Substitutions in a nanobody designed against a Pasteurellaceae plasmid stabilization system protein

Target, a plasmid stabilization system protein from Pasteurellaceae: MVPEMPPKKYVVSPQAHTNLENIFLNVAFYTCSYQSSEKLFDELFGTFELLALFPTMGIKGNLNGTREFYKRGYRIVYEVQDEYVIILAVLHCKQNIHKE

Starting nanobody, numbered sequentially along its chain: QVQLQESGGGLVQAGGSLRLSCAASGHLFKYYTVGWFRQAPGKEREFVGAIGGGGGGTSYADSVKDRFTISRDNAKNTVYLEMNNLKPEDTAVYYCAATWSSLGKRLSDSDFLYWGQGTQVTVSS

This is the structural model for those sequences.
């Protein structure tokens, strides 16, 4: 049991960085709109900030020690550390994840 | 994939002011935390200050607090370092750097993914 402390920060792992770059390009290609990709990214980074504030709001993930949160059909895999949450991956769901 | 380019360095007299720019490529710049580092001859590279992405705040090393100001213009994909009341001790190569990590994390040079080429600032007495 850990008393809630000042808000944690978030760190984006190299894997998650690669995931996000690919997501940006794929959405821009699919929608023919960089603006659509930017809107999605505002929501994703806003979610990372929420996870830093509320690290346990995601559900426990498949791997030991990980948690998952879903936003706009993307699965955000993350881990809670002492001073930060680390965004481990951002993965495409098999369902329709873009309905713009 | 982001490329960073510093500009605005040069020679200035002690007490003077200088503004450095860090221009970036790409649509994702506004999400990066951008930091400024400097390295004087014979010394280790040191943190100067940073500005967070997504409306995050600023942080400064104690040695430059109240003299240096970091700002950003996301429409121009640019971060600025305004340096006032410059001292000979501020003489160094200044680097900008970027990372996806947010927002108030303790920042060392190993946290940054992308680096500019550096720009020389020389403060004469």
């Amino acid at each position: 049991m850990v008393p809630e402390m000042p808000p944690k920060k978030y760190v984006v792992s190299p894997q998650a960085h690669t995931n996000l770059e690919n997501i940006f390009l794929n959405v821009a290609f699919y929608t023919c709109s960089y603006q659509s990709s930017e809107k999605l990214f505002d929501e994703l980074f806003g979610t990372f900030e929420l996870l830093a504030l509320f690290p346990t709001m995601g559900i426990k993930g498949n791997l030991n020690g990980t948690r998952e949160f879903y936003k706009r059909g993307y699965r955000i895999v993350y881990e809670v550390q002492d001073e930060y949450v680390i965004i481990l991956a951002v993965l495409h769901c098999k369902q329709n994840i873009h309905k713009e | 994939q982001v490329q960073l380019q510093e500009s605005g360095g040069g020679l200035v007299q002690a007490g003077g002011s200088l503004r450095l720019s860090c221009a970036a490529s790409g649509h994702l710049f506004k999400y990066y935390t951008v930091g400024w580092f400097r390295q004087a001859p014979g010394k280790e590279r040191e943190f100067v200050g940073a500005i967070g992405g997504g409306g995050g705040g600023t942080s400064y090393a104690d040695s430059v607090k109240d003299r240096f100001t970091i700002s950003r213009d996301n429409a121009k994909n640019t971060v600025y370092l305004e340096m006032n009341n410059l001292k000979p001790e501020d003489t160094a190569v200044y680097y900008c750097a970027a990372t996806w990590s947010s927002l108030g994390k303790r920042l060392s040079d190993s946290d940054f993914l992308y680096w500019g080429q550096g720009t020389q600032v020389t403060v004469s007495s």

All structures and binding outcomes described here were predicted by computation, and none was measured.

The first mutant carried Y114H in CDR3, where the tyrosine had packed against target H17 and hydrogen-bonded to H17 and E21. Its predicted engagement with the target remained steady. The shorter histidine only grazed H17, suggesting that the tyrosine's bonds contributed little overall. The starting design remained the current lead.

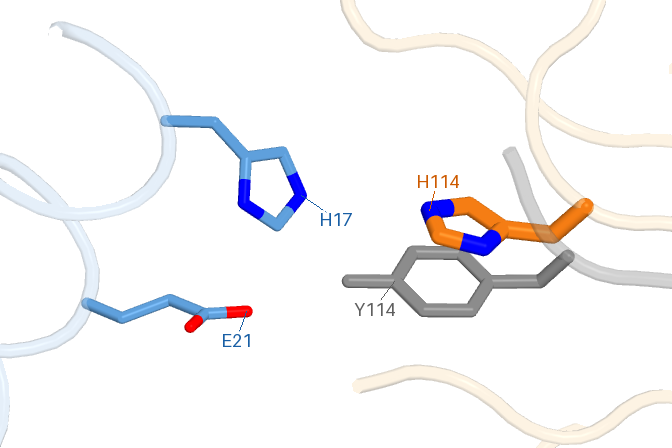
Y114H beside target H17 and E21, with the old side chain in gray, the new one in orange and target residues in blue. The close-ups each come from a single predicted structure, whose polar contacts are dashed; a bond that most other predictions lack is treated as absent in the text.

In CDR1, Y31N replaced a tyrosine that lay against target F41, D42 and F45 and hydrogen-bonded to D42 and the E38 backbone. The mutant was expected to keep the affinity of the current lead and was not adopted. Asparagine retained only the F45 contact, although binder L28 gained packing on target E38, which may have partly compensated.

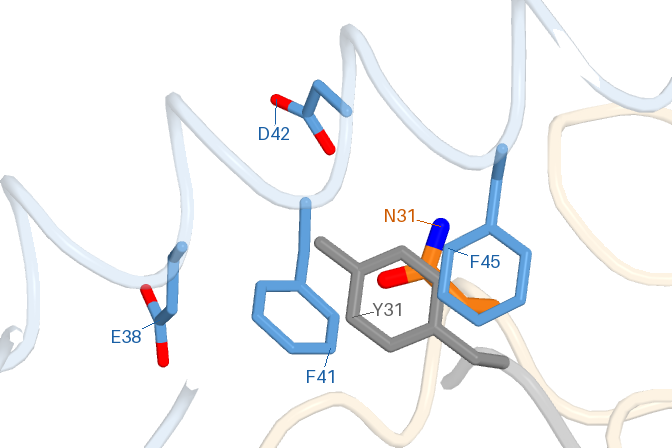
Y31N with target E38, F41, D42 and F45.

W100I, S102W and G104K were combined in CDR3. W100 had packed on target V12, H17 and F45, S102 had hydrogen-bonded to the backbone of target Y10, and G104 had brushed target K9. Against the current lead, the mutant lost on predicted affinity and was dropped. No reliable binding pose emerged, so the loss could not be traced to any contact or single substitution.

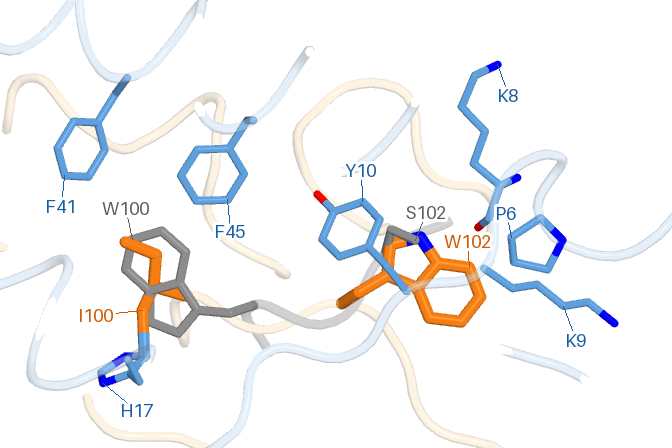
W100I and S102W with target residues including K9, Y10, H17 and F45.

L113R changed a CDR3 leucine that rested on target H17. The substitution appeared favorable to modelled binding, and this mutant became the current lead. Arginine kept the H17 packing while adding a hydrogen bond to target T18 and a salt bridge with E21. Its long, positively charged side chain probably suited this helix face, reaching polar partners that leucine could not use.

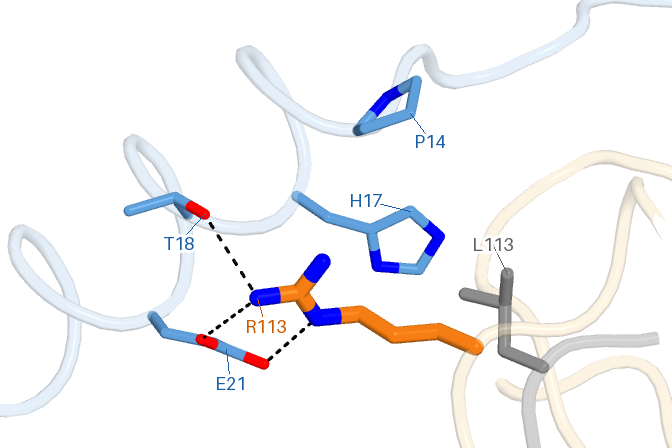
L113R with target P14, H17, T18 and E21.

S102Y altered the serine that packed on target Y10 and bonded to its backbone through both main chain and side chain. Predicted engagement faded, and serine was retained. Tyrosine preserved the packing and main-chain pairing but lost the side-chain bond. A small hydroxyl close to the main chain probably fits this strand edge better than one at the tip of a ring.

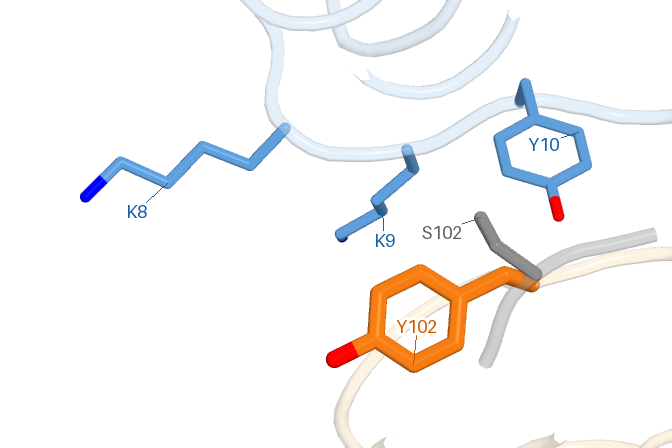
S102Y with target K8, K9 and Y10.

The next mutant combined H27Y and Y31R in CDR1 with R113W. On the target, H27 had contacted F24, Y34 and E38, Y31 had contacted D42 and F45, and R113 had engaged H17, T18 and E21. The mutant was expected to lose affinity and was set aside. R31 formed salt bridges with target D42 and E49, but Y27 lacked the hydrogen bond to E38, and W113 packed on P14 and H17 without the arginine's polar bonds. These losses may have outweighed the new charge pairs, though the individual effects were not separated.

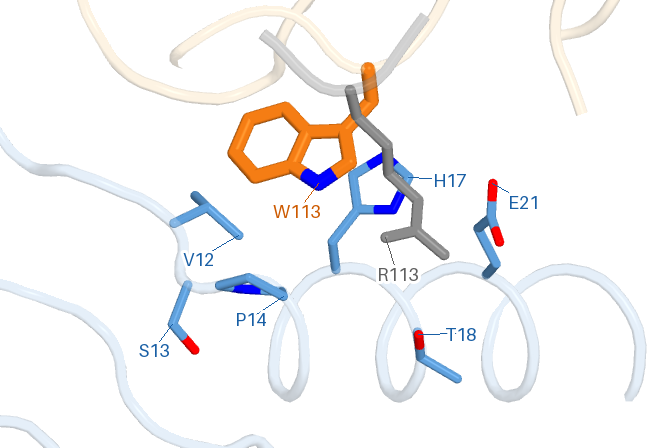
R113W with target residues including P14, H17, T18 and E21.

Y31W enlarged the ring that packed on target D42 and F45 and hydrogen-bonded to D42. The mutant beat the current lead on predicted affinity and replaced it. Tryptophan kept those interactions and extended its packing to target E49. The indole likely suited this partly aromatic, partly acidic surface by offering both a broad face and a hydrogen-bond donor.

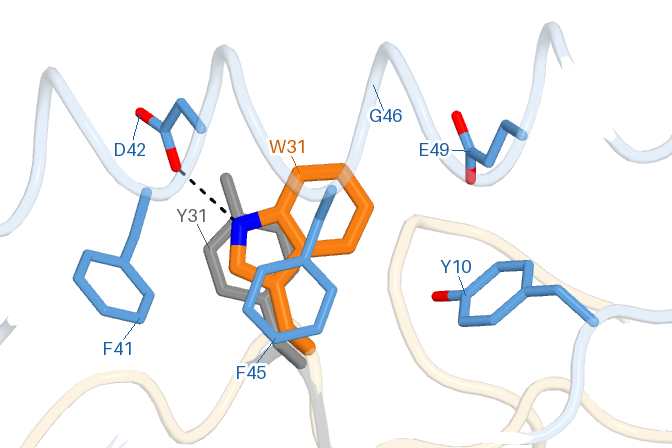
Y31W with target residues including F41, D42, F45 and E49.

W100L reduced a side chain that packed on target V12, H17, L20, E21 and F45. The substitution seemed inconsequential for predicted binding, and the current lead was unchanged. Leucine still reached V12, H17 and F45, while binder L28 picked up target E21 and binder W31 picked up F24 and E38. A medium hydrophobic residue was apparently enough, with CDR1 perhaps making up the difference.

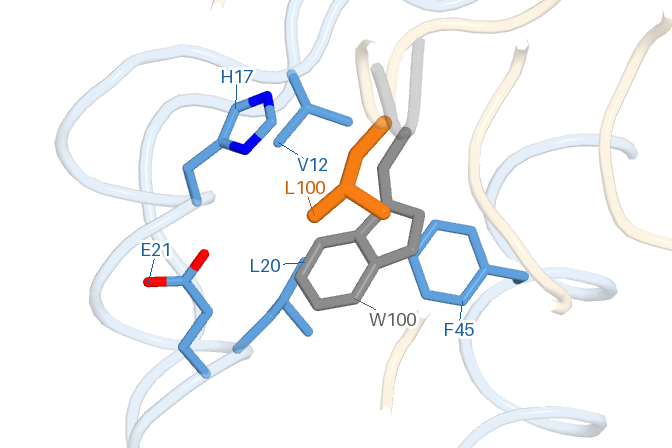
W100L with target V12, H17, L20, E21 and F45.

W100L was then joined with S101T and Y114W. W100 had covered the patch around target V12, H17 and F45, S101 had touched V11 and bonded to the V12 backbone, and Y114 had packed on H17 and bonded to E21. Predicted engagement intensified, and all three substitutions entered the current lead. L100 paired its backbone with target V12, T101 packed on K9 and V11, and W114 lay on H17 without the E21 bond. A closer fit along the target strand was a plausible cause. Because W100L alone had been neutral, the gain presumably needed at least one of its partners.

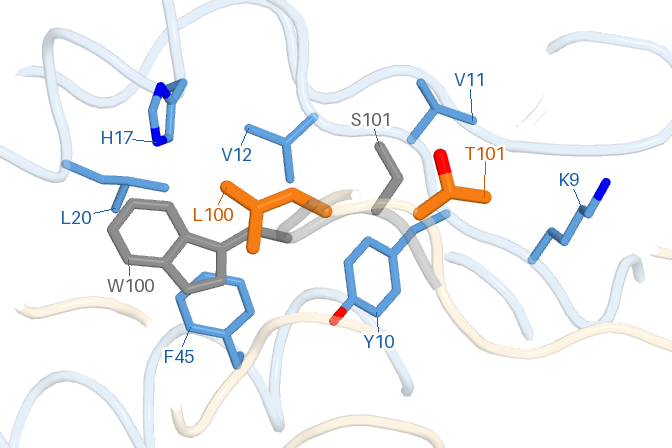
W100L and S101T with target residues including K9, V11, V12, H17 and F45.

T99D introduced a negative charge at a CDR3 position with no persistent target contact. The mutant was expected to match the affinity of the current lead and was not taken forward. Aspartate also stayed clear of the target. Binder Y32 gained a hydrogen bond to target H17, and binder T101 one to the backbone of target Y10, suggesting a small loop adjustment with no net benefit.

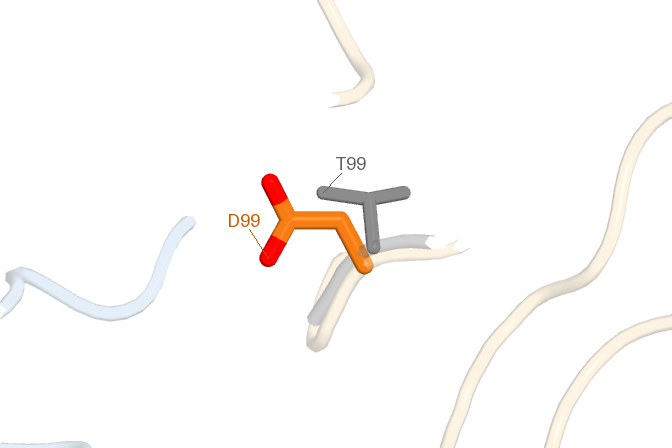
T99D, with no target residue near enough to be drawn.

L28I changed a CDR1 leucine that packed on target L20, E21, F24 and F41. The mutant fell behind the current lead on predicted affinity, so leucine stayed. Isoleucine no longer reached L20, and binder H27 lost its packing on target Y34. Branching nearer the backbone may have fitted this hydrophobic patch less well in the context of these loops.

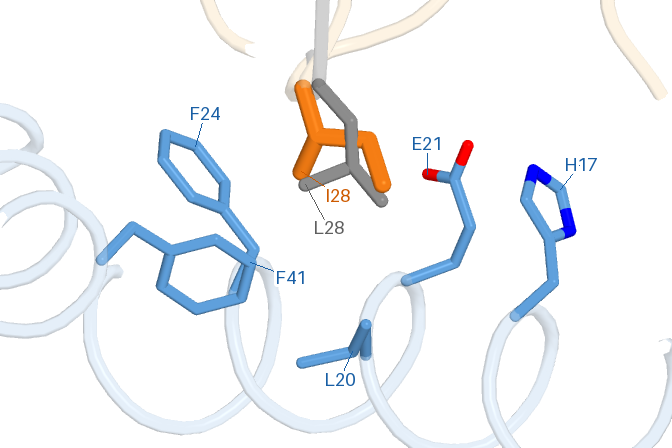
L28I with target residues including L20, E21, F24 and F41.

Y32L in CDR1 was tested with T101S and R113F. Y32 had only skimmed target H17, T101 had packed on K9 and V11, and R113 had touched P14 and bonded to H17. Together the substitutions appeared neutral for modelled binding, and none was kept. L32 made no lasting contact, S101 touched target V11 and bonded to the V12 backbone, and F113 packed on P14 and H17. Added packing by binder L100 and W114 may have offset the lost interactions.

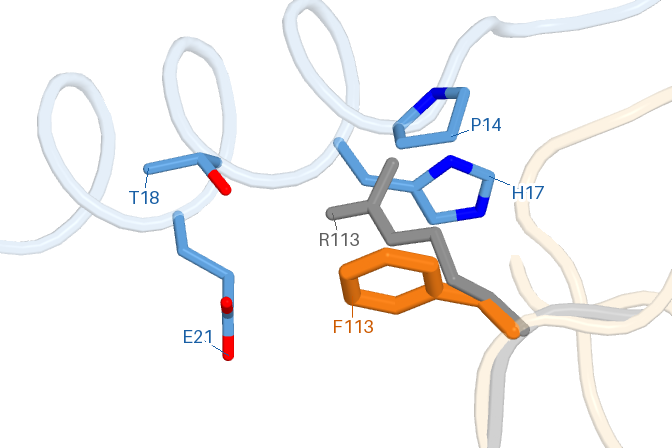
R113F with target P14, H17, T18 and E21, the old binder being laid onto the new pose.

Another mutant brought together L28I, T99D and the CDR3 substitution L107I. Of the replaced residues, only L28 had steady target contacts, with L20, E21, F24 and F41. Predicted engagement strengthened, and the mutant became the current lead. I28 again missed L20, and neither D99 nor I107 held a contact. The binder Y32 and T101 hydrogen bonds seen with T99D returned, and Y32 now also packed on target H17. An indirect effect on loop shape was possible, but the contacts did not explain the gain: alone, L28I had been unfavorable, T99D neutral and L107I untested.

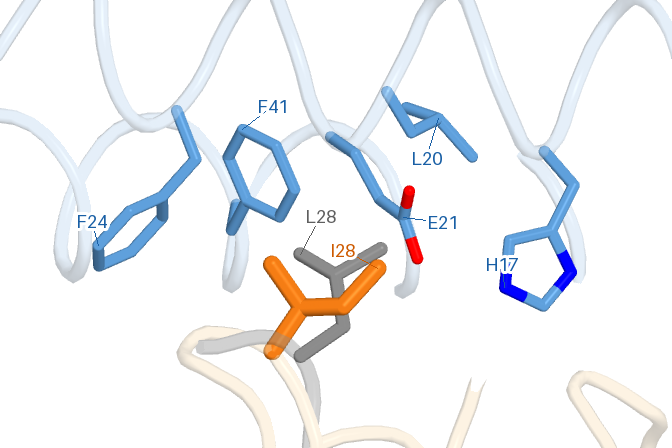
L28I with target residues including L20, E21, F24 and F41.

W31L replaced the indole, which by then packed on target F24, E38, F41 and F45 and hydrogen-bonded to D42. The mutant was expected to lose a great deal of affinity and was rejected. Leucine touched only F41 and F45 and could not bond to D42, while binder H27 and I28 lost contact with target L25 and E21, respectively. Hydrophobicity alone evidently could not replace the indole's reach and polar group.

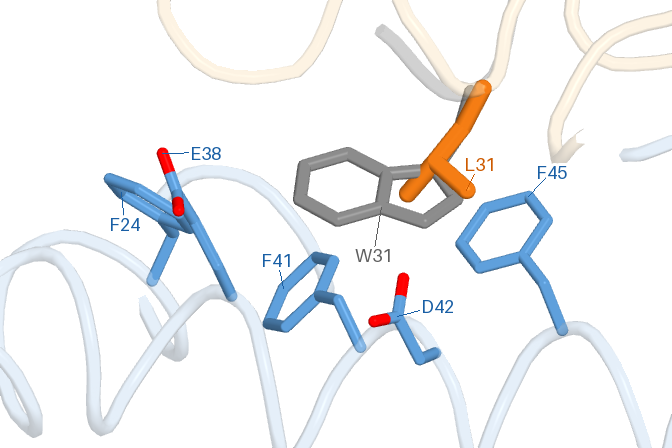
W31L with target F24, E38, F41, D42 and F45.

W31S placed a small polar residue at the same site, removing the ring that spanned target F24, E38, F41 and F45 and bonded to D42. Against the current lead, the mutant lost on predicted affinity, and tryptophan stayed. Serine contacted only F45, probably being too short to cover the surface. The penalty was smaller than with leucine, so size alone did not account for it; the neighboring CDR1 contacts survived here, which may have helped.

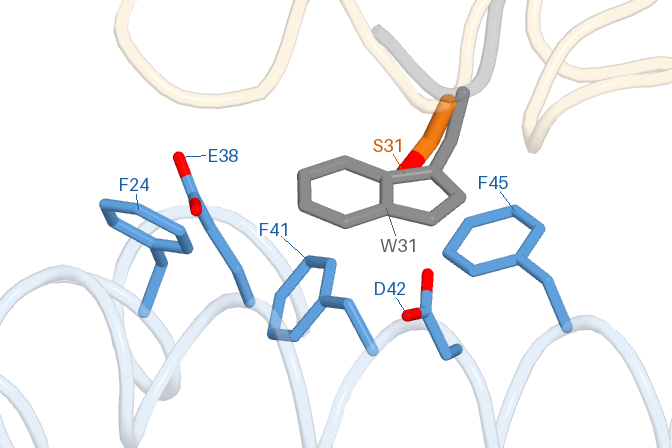
W31S with target F24, E38, F41, D42 and F45.

W31Y was combined with T101S and R113Y. W31 had covered the patch around target F41 and D42, while T101 and R113 had bonded to the backbones of target Y10 and V12, respectively. The combination seemed unfavorable to predicted binding and was not adopted. Y31 kept the D42 bond but missed F24, S101 bonded to V12 instead of Y10, and Y113 made no stable contact. The loss was consistent with the earlier gains from W31 and R113, but could not be assigned to one substitution.

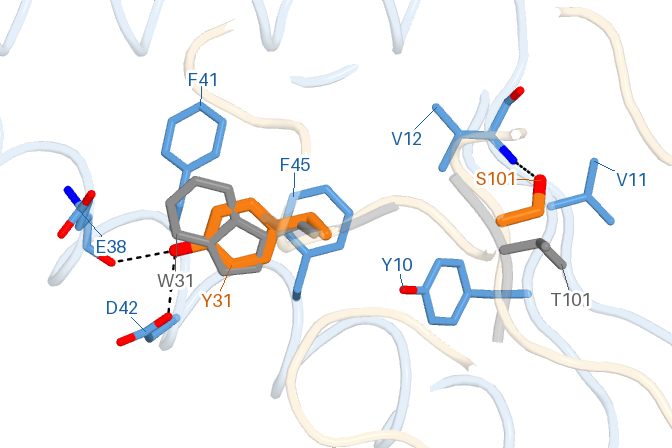
W31Y and T101S with target residues including Y10, V12, F41, D42 and F45.

The best design overall carried L28I, Y31W, T99D, W100L, S101T, L107I, L113R and Y114W. Its predicted binding was far better than that of the starting nanobody, and its interface was modelled with confidence.

Final nanobody: QVQLQESGGGLVQAGGSLRLSCAASGHIFKWYTVGWFRQAPGKEREFVGAIGGGGGGTSYADSVKDRFTISRDNAKNTVYLEMNNLKPEDTAVYYCAADLTSLGKRISDSDFRWWGQGTQVTVSS

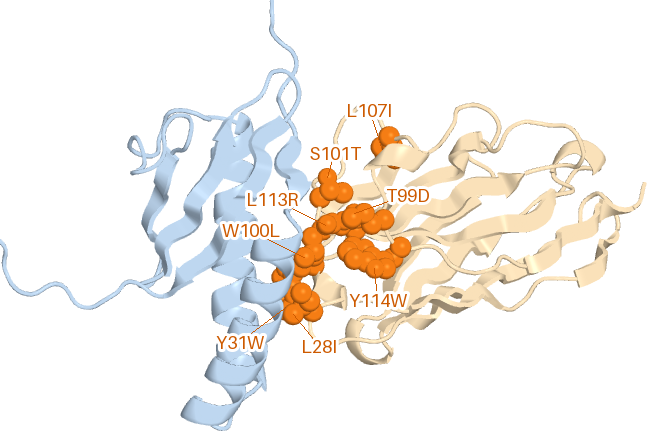
The final complex, with the target in pale blue, the binder in pale orange and side chains that differ from the start as orange spheres.

The predictions favored a binder that covered the target's helical surface with CDR1 and paired with its strand through CDR3. In CDR1, tryptophan was preferred at position 31, spanning target F24, F41 and F45 and bonding to D42, which also formed a salt bridge with binder K30. Binder H27 and an aliphatic residue at 28 completed the packing around target F24, although isoleucine was favored only in combination.

In CDR3, the predictions accepted leucine or tryptophan at 100 against target V12, H17 and F45, and favored small hydroxyl residues at 101 and 102 along the backbone of target Y10. Arginine was preferred to leucine at 113, where its polar partners shifted between designs, while 114 tolerated different rings near target H17. Binder R106 and D111 formed salt bridges with target E83 and K9, respectively, but were never varied. The models argued against tyrosine at 102 and against replacing W31 with serine or, above all, leucine.